User: How does this nanobody sit on the HTH LytTR-type domain of RcoM 2, a CO-sensing regulator from Paraburkholderia xenovorans?

Target: IPVYRKSRVILIDLKDIVRFQGDGHYTTIVTKDERYLSNLSLADLELRLDSSVYLRVHRSHIVSLPYAVELVKLDESVNLVMDDAEQTQVPVSRSRTAQLKELLGV

Starting nanobody: QVQLVETGGGLVQTGGSLRLSCKASGRTSGLRDVGWFRQAPGKERDFVAKIRWYFGTTTYADSVKGRFTISRDNASNMVYLLMNNLKPEDTAVYYCAAMPPLRYSSTRPESYDYWGQGTQVTVSS

Modelled complex:
């Protein structure tokens, strides 16, 4: 995935990416060590990524399933704990919960 | 359930080579890490090497770096440990182990749920 930084293009290996987070203007690419900004939308990324490995779980989040470490059941929803530096809890939309569980085998 | 079966152990002279194989069967989708551990008589199980099931990223114990190579064949669900330049201190029972999904990556045996029966490796001086 190309990332522009100070007039350079940096290629980030997909295997290093824990998750993608959108804010309406940019997509943040989160690895174990660093965060990067991308001009690609989550919709663009979803079309390019293998959905059996990288799943859009929420309008603002795509996650790498191999980096998922815990499902947290809430009253009416599920959060997914990711293996990034902050151990971020990512919300999972109700429409995506069944697909997520199927892909994780849970 | 995941079942793991090791093969390839045996007796070898110092400086020799062996390749261990681990066949994974059952529900292998979603595995996080697959690795090799070893246990010498009277000692705890020690980490040897691991590979990320999906991405192939490898990690080695310091004592085996440069001598051992872990690899996988996704088509056959096989994980291999190529052991070169073997030393008497490498003598142990070698175990294949697998880590389920929804788990932090780890080199600790307690993080692995599935274990093979073990295969003996003996390095003669």
């Amino acid at each position: 995935i190309p990332v522009y930084r100070k007039s350079r293009v940096i290629l980030i290996d997909l295997k290093d990416i824990v998750r993608f987070q959108g804010d309406g203007h940019y997509t943040t690419i989160v690895t174990k060590d660093e965060r990067y900004l991308s001009n690609l939308s989550l919709a663009d990324l979803e079309l390019r990524l293998d959905s059996s490995v990288y799943l859009r779980v929420h309008r603002s989040h795509i996650v790498s399933l191999p980096y998922a470490v815990e499902l947290v059941k809430l009253d009416e929803s599920v959060n997914l704990v990711m293996d990034d530096a902050e151990q971020t809890q990512v919300p999972v939309s109700r429409s995506r919960t069944a697909q997520l569980k199927e892909l994780l085998g849970v | 359930q995941v079942q793991l079966v090791e093969t390839g152990g045996g007796l070898v002279q110092t400086g020799g080579s062996l390749r261990l194989s681990c066949k994974a069967s059952g529900r292998t989708s979603g595995l996080r890490d697959v690795g090799w551990f070893r246990q010498a008589p009277g000692k705890e199980r020690d980490f040897v090497a691991k590979i990320r099931w999906y991405f192939g990223t490898t990690t080695y114990a310091d004592s085996v770096k440069g001598r051992f190579t872990i690899s996988r064949d996704n088509a056959s669900n096989m994980v291999y440990l190529l052991m070169n330049n073997l030393k008497p201190e490498d003598t142990a029972v070698y175990y294949c182990a697998a880590m389920p999904p929804l788990r932090y990556s780890s080199t600790r045996p307690e993080s692995y749920d599935y274990w093979g029966q073990g295969t003996q490796v003996t390095v003669s001086s």

Expert: It gathers around target P66, which binder R32 in CDR1 and Y54 and F55 in CDR2 all touch, while CDR3 covers the patch around target V69. Numbering is sequential along each chain. All structures and binding effects here are computed, so they may be mistaken.

User: Taking that as the template, the best design so far, what does Y54N+Y104L do?

Expert: Binder Y54 rests on target P66, and Y104 lies against target V69, D83 and Q87, hydrogen-bonding to the last. Predicted affinity falls. No reliable pose emerges, so the cost of losing each ring is unclear.

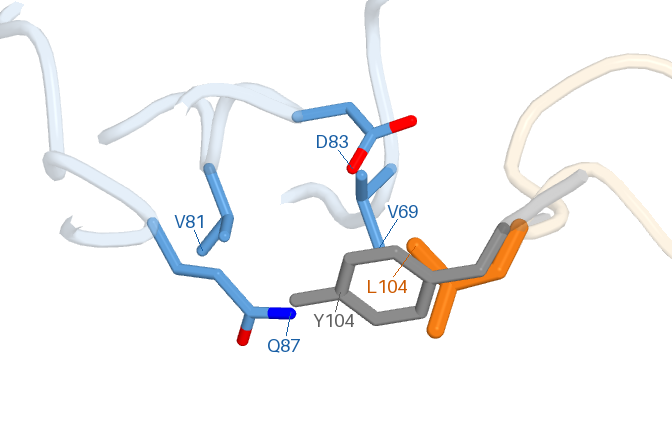
Y104L beside target V69, D83 and Q87, with the old side chain gray, the new one orange and target residues blue. In every panel, a dashed line is a polar contact in that particular model; the discussion ignores those that don't recur across predictions.

User: And R32V+G56E?

Expert: Binder R32 hydrogen-bonds to the target's P66 backbone and forms a salt bridge with its D83; G56 in CDR2 has no steady contact. The variant is superior by the score and becomes the template. V32 only grazes P66, and E56 makes no lasting contact. Perhaps arginine's bonds fail to repay the cost of placing its charge here, though either swap could be responsible.

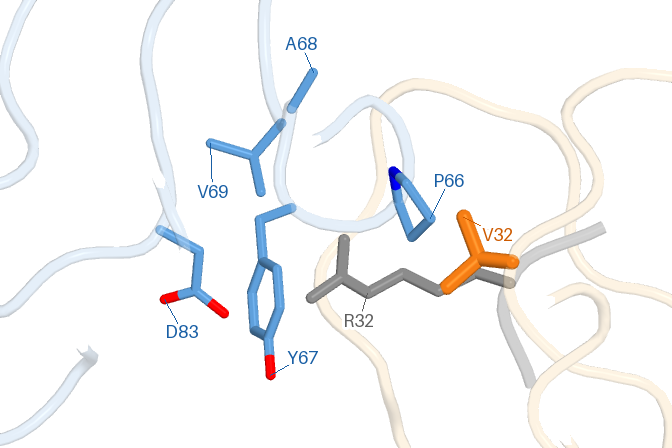
R32V near target P66 and D83.

User: What about Y54V?

Expert: This replaces the binder tyrosine on target P66. Predicted affinity rises, and the swap is kept. V54 touches both V53 and P66 of the target, and binder R27 gains a hydrogen bond to the target's G105 backbone. A compact, branched side chain probably fits this nonpolar patch better.

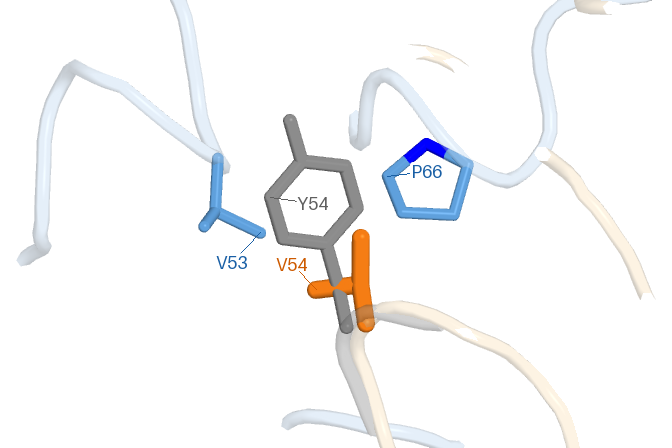
Y54V with target V53 and P66.

User: How does T28I+V32R fare?

Expert: Neither CDR1 residue steadily touches the target in the template. The variant is inferior by the score. I28 stays clear and R32 just brushes target P66, so the charge may return with little compensation.

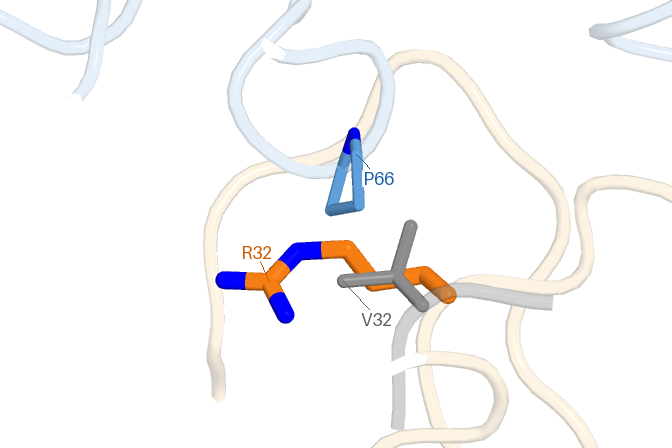
V32R beside target P66.

User: What happens with R27T+F55W?

Expert: Binder R27 holds target G105, while F55 nestles among target K15, V53, Y54, P66 and Y67. Predicted affinity falls. T27 loses its hold, and W55 keeps only K15. The larger ring may not fit, but the missing hydrogen bond could also matter.

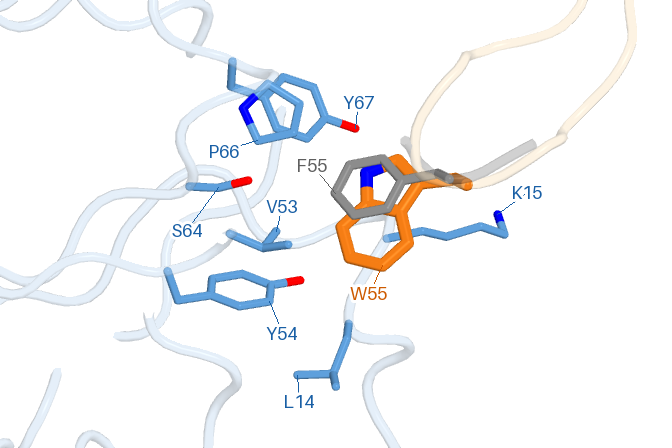
F55W among target K15, V53, Y54, P66 and Y67.

User: And V32I+Y104S?

Expert: Binder V32 has no steady partner; Y104 covers target V69 and D83 and bonds to Q87. Predicted affinity is about level, so the template stays. I32 reaches target P66 and S104 hydrogen-bonds to D83, while binder L102 loses target L71. Gains and losses may cancel.

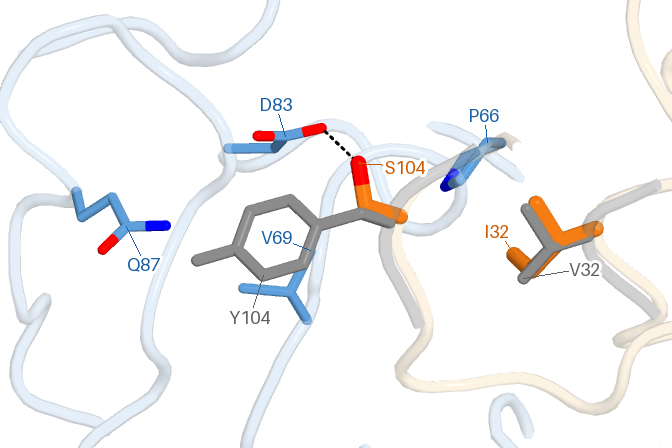
V32I+Y104S with target P66, V69, D83 and Q87.

User: What does R27S+F55V do?

Expert: It again changes the binder arginine on target G105 and the ring beside target V53 and P66. By the score, this variant is far inferior. It has no dependable pose; plausibly, both replacements are too short to preserve those contacts.

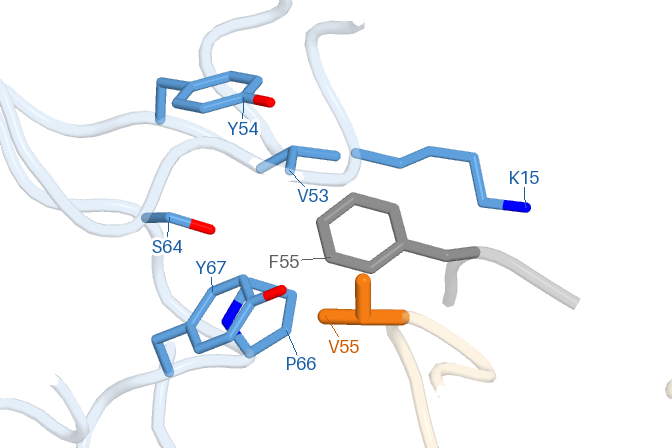
F55V among target K15, V53, Y54, P66 and Y67.

User: What about V32R alone?

Expert: The template's valine has no stable target contact. Predicted affinity falls sharply. R32 regains its bonds to target P66 and D83, yet binder F55 loses target Y67. Even a salt bridge can accompany a net loss, perhaps because arginine disturbs neighboring packing in this setting.

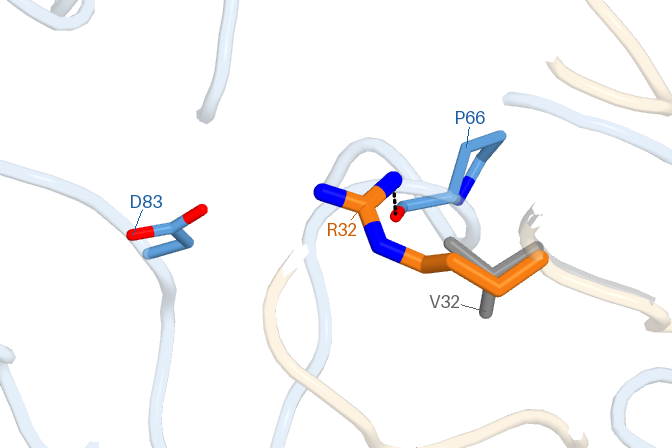
V32R with target P66 and D83.

User: And V54A+Y104G?

Expert: Binder V54 sits on target V53 and P66, and Y104 meets target V69, D83 and Q87. The result is far inferior by the score, with no trustworthy pose. Trimming both side chains probably removes too much packing, and glycine may loosen CDR3.

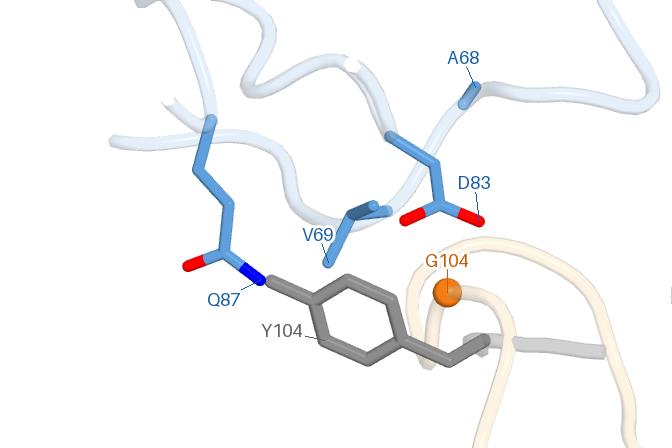
Y104G near target V69, D83 and Q87.

User: How about V32R+R52E?

Expert: Binder V32 lacks a steady contact, while R52 in CDR2 hydrogen-bonds to the target's P66 backbone and leans on its Y67. Predicted affinity rises, making this the template. R32 now bonds to that backbone and lies against P66; E52 has no steady target contact. Since V32R alone does poorly, R52E makes the difference. Two arginines may repel each other or compete for one backbone site, a conflict glutamate would relieve.

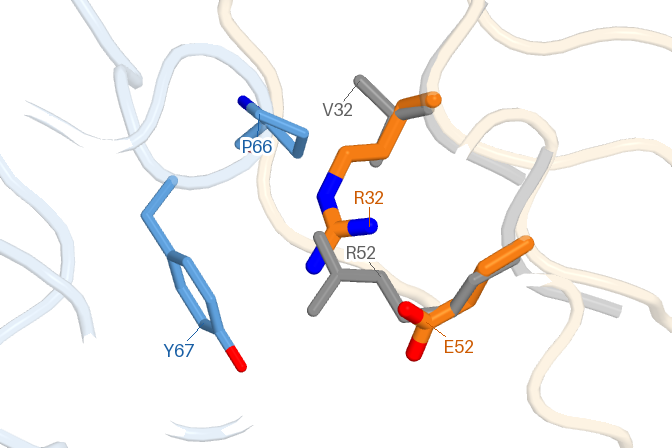
V32R+R52E beside target P66 and Y67.

User: What does T57Q+L102V do?

Expert: Binder T57 in CDR2 grazes target K15, and L102 in CDR3 fits among target A68, V69, E70, L71 and L104. Predicted affinity falls steeply. Q57 only brushes K15 and Y67, and V102 loses A68 and L71. Binder R32 also stops packing against target P66, and F55 against target Y54. Leucine's lost reach is a likely cause, though it is not isolated.

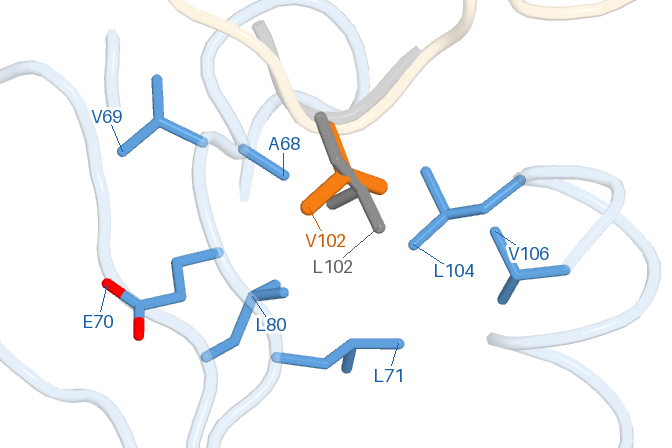
L102V among target A68, V69, E70, L71 and L104.

User: And R32K+Y104R?

Expert: Binder R32 bonds to and rests on target P66; Y104 engages target V69, D83 and Q87. This variant is inferior by the score. K32 keeps the hydrogen bond without the packing, while R104 keeps tyrosine's partners and adds a salt bridge to D83. That bridge apparently cannot offset the lost packing or the cost of burying charge.

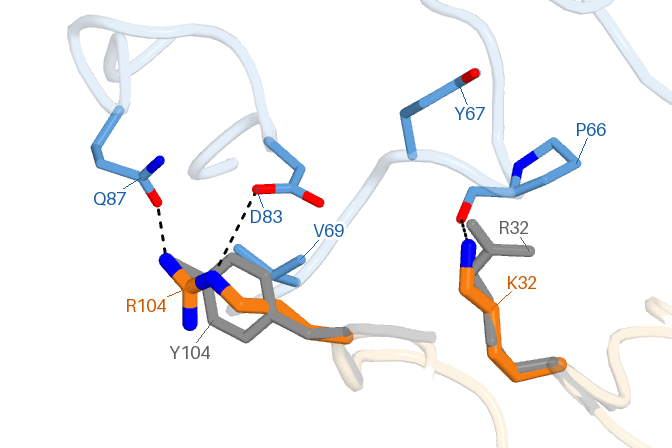
R32K+Y104R with target P66, V69, D83 and Q87.

User: What about S29A?

Expert: Binder S29 in CDR1 lightly touches target L103. Predicted affinity is essentially unchanged, and the template stays. Alanine makes the same glancing contact, suggesting the hydroxyl adds little. Binder L102 loses target L71 without evident cost.

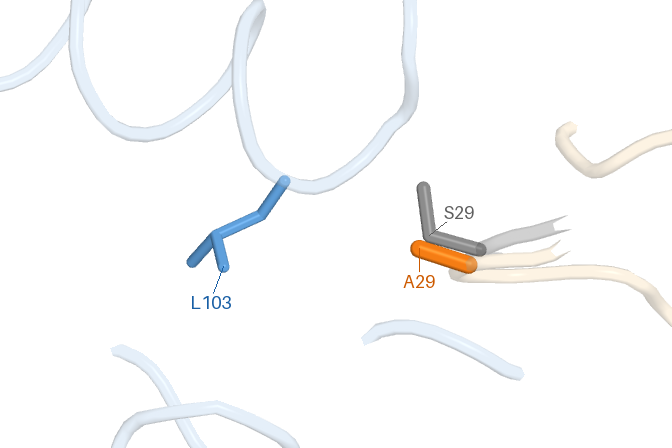
S29A beside target L103.

User: How does R27Q+R32D fare?

Expert: These binder arginines bond to the target backbone at G105 and P66, respectively. Predicted affinity falls a long way, and the pose is uncertain. Aspartate cannot donate arginine's hydrogen bond and might be repelled by target D83, while glutamine may not reach G105.

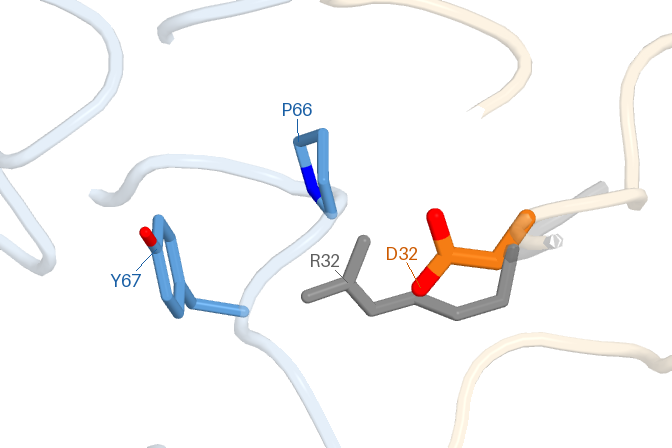
R32D near target P66 and Y67, with the variant laid onto the template's pose.

User: And V54Y+R103G?

Expert: Binder V54 contacts target V53 and P66, while R103 in CDR3 skims target P66, A68 and V69. The pair is far inferior by the score. The restored tyrosine keeps only P66, and G103 forms a backbone-to-backbone hydrogen bond with V69. Losing V53 fits the earlier preference for valine, and glycine's flexibility may add a penalty.

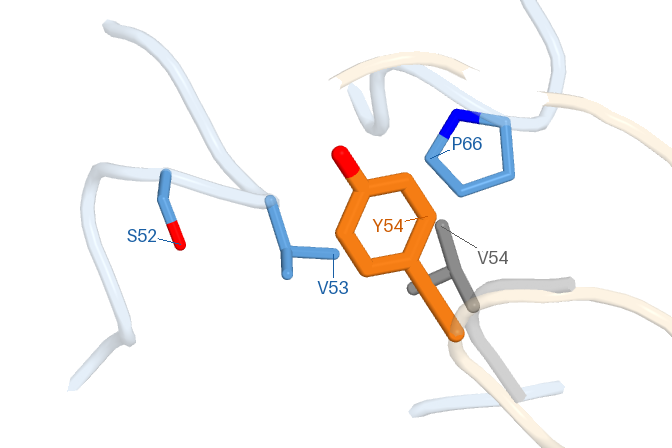
V54Y with target S52, V53 and P66.

User: What does T28I do alone?

Expert: Binder T28 has no steady target partner. Predicted affinity holds about even, and the swap is not kept. I28 also stays clear, suggesting that V32R drove the loss when the two were paired.

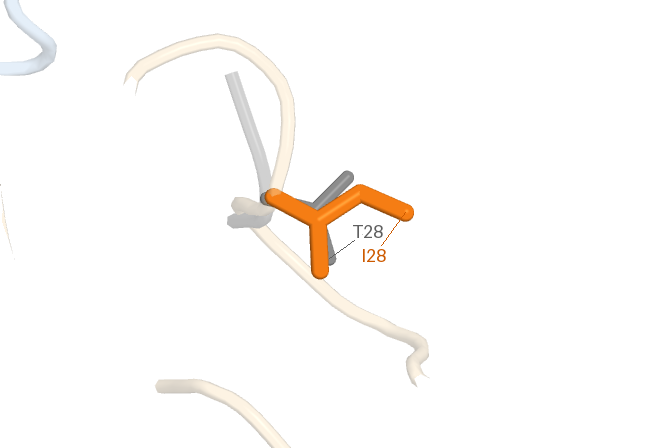
T28I, with no target residue close enough to draw.

User: What about R103S+Y104G?

Expert: Binder R103 brushes target P66, A68 and V69, and Y104 meets target V69, D83 and Q87. Predicted affinity falls heavily, and no convincing pose appears. As in the other Y104G variant, a lost ring and a floppier loop are plausible causes, but the accompanying swap may contribute.

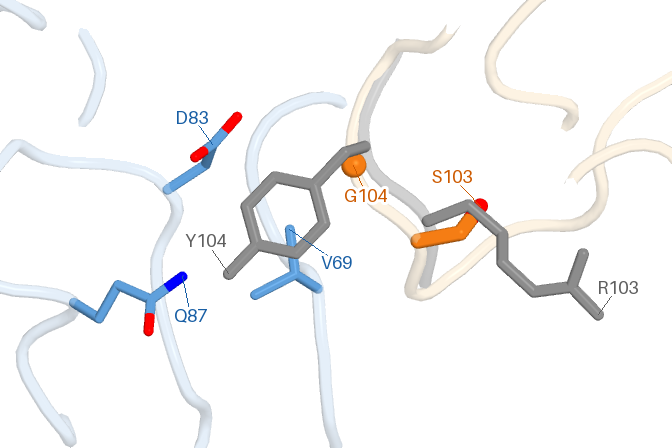
R103S+Y104G near target V69, D83 and Q87.

User: Which design is best overall?

Expert: The one carrying R52E+Y54V+G56E, with arginine back at position 32: QVQLVETGGGLVQTGGSLRLSCKASGRTSGLRDVGWFRQAPGKERDFVAKIEWVFETTTYADSVKGRFTISRDNASNMVYLLMNNLKPEDTAVYYCAAMPPLRYSSTRPESYDYWGQGTQVTVSS

It is far superior to the start by the score, and its interface is predicted with moderate confidence.

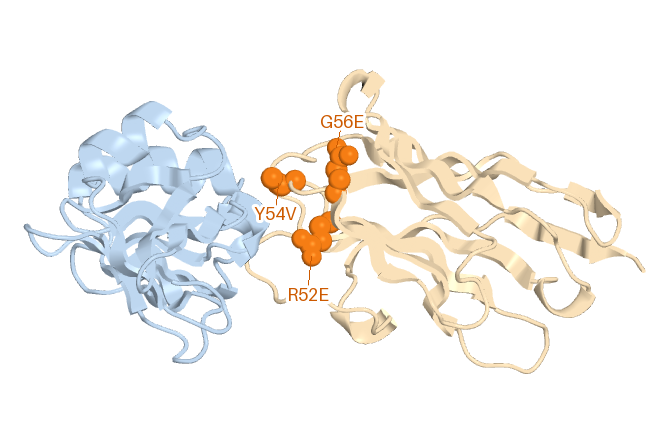
The final complex, target pale blue and binder pale orange, with side chains that differ from the start as orange spheres.

User: What does this target want from a binder?

Expert: The predictions favor well-sized nonpolar side chains on two patches. Around target V53 and P66, that means a compact valine at binder position 54 and a phenyl ring at 55. Around target V69 and L104, it means leucine at binder 102, supported by P101. Binder Y104 adds packing and a hydrogen bond to target Q87, though serine is tolerated there alongside V32I.

They also favor long hydrogen-bond donors reaching the target backbone: binder R27 to G105 and R32 to P66, the latter with glutamate at binder 52. They argue against arginines at both 32 and 52, and against trusting a salt bridge to target D83 to pay for itself. More tentatively, since those swaps come in pairs, they disfavor resizing binder F55, shortening R27 or L102, and putting glycine at 103 or 104.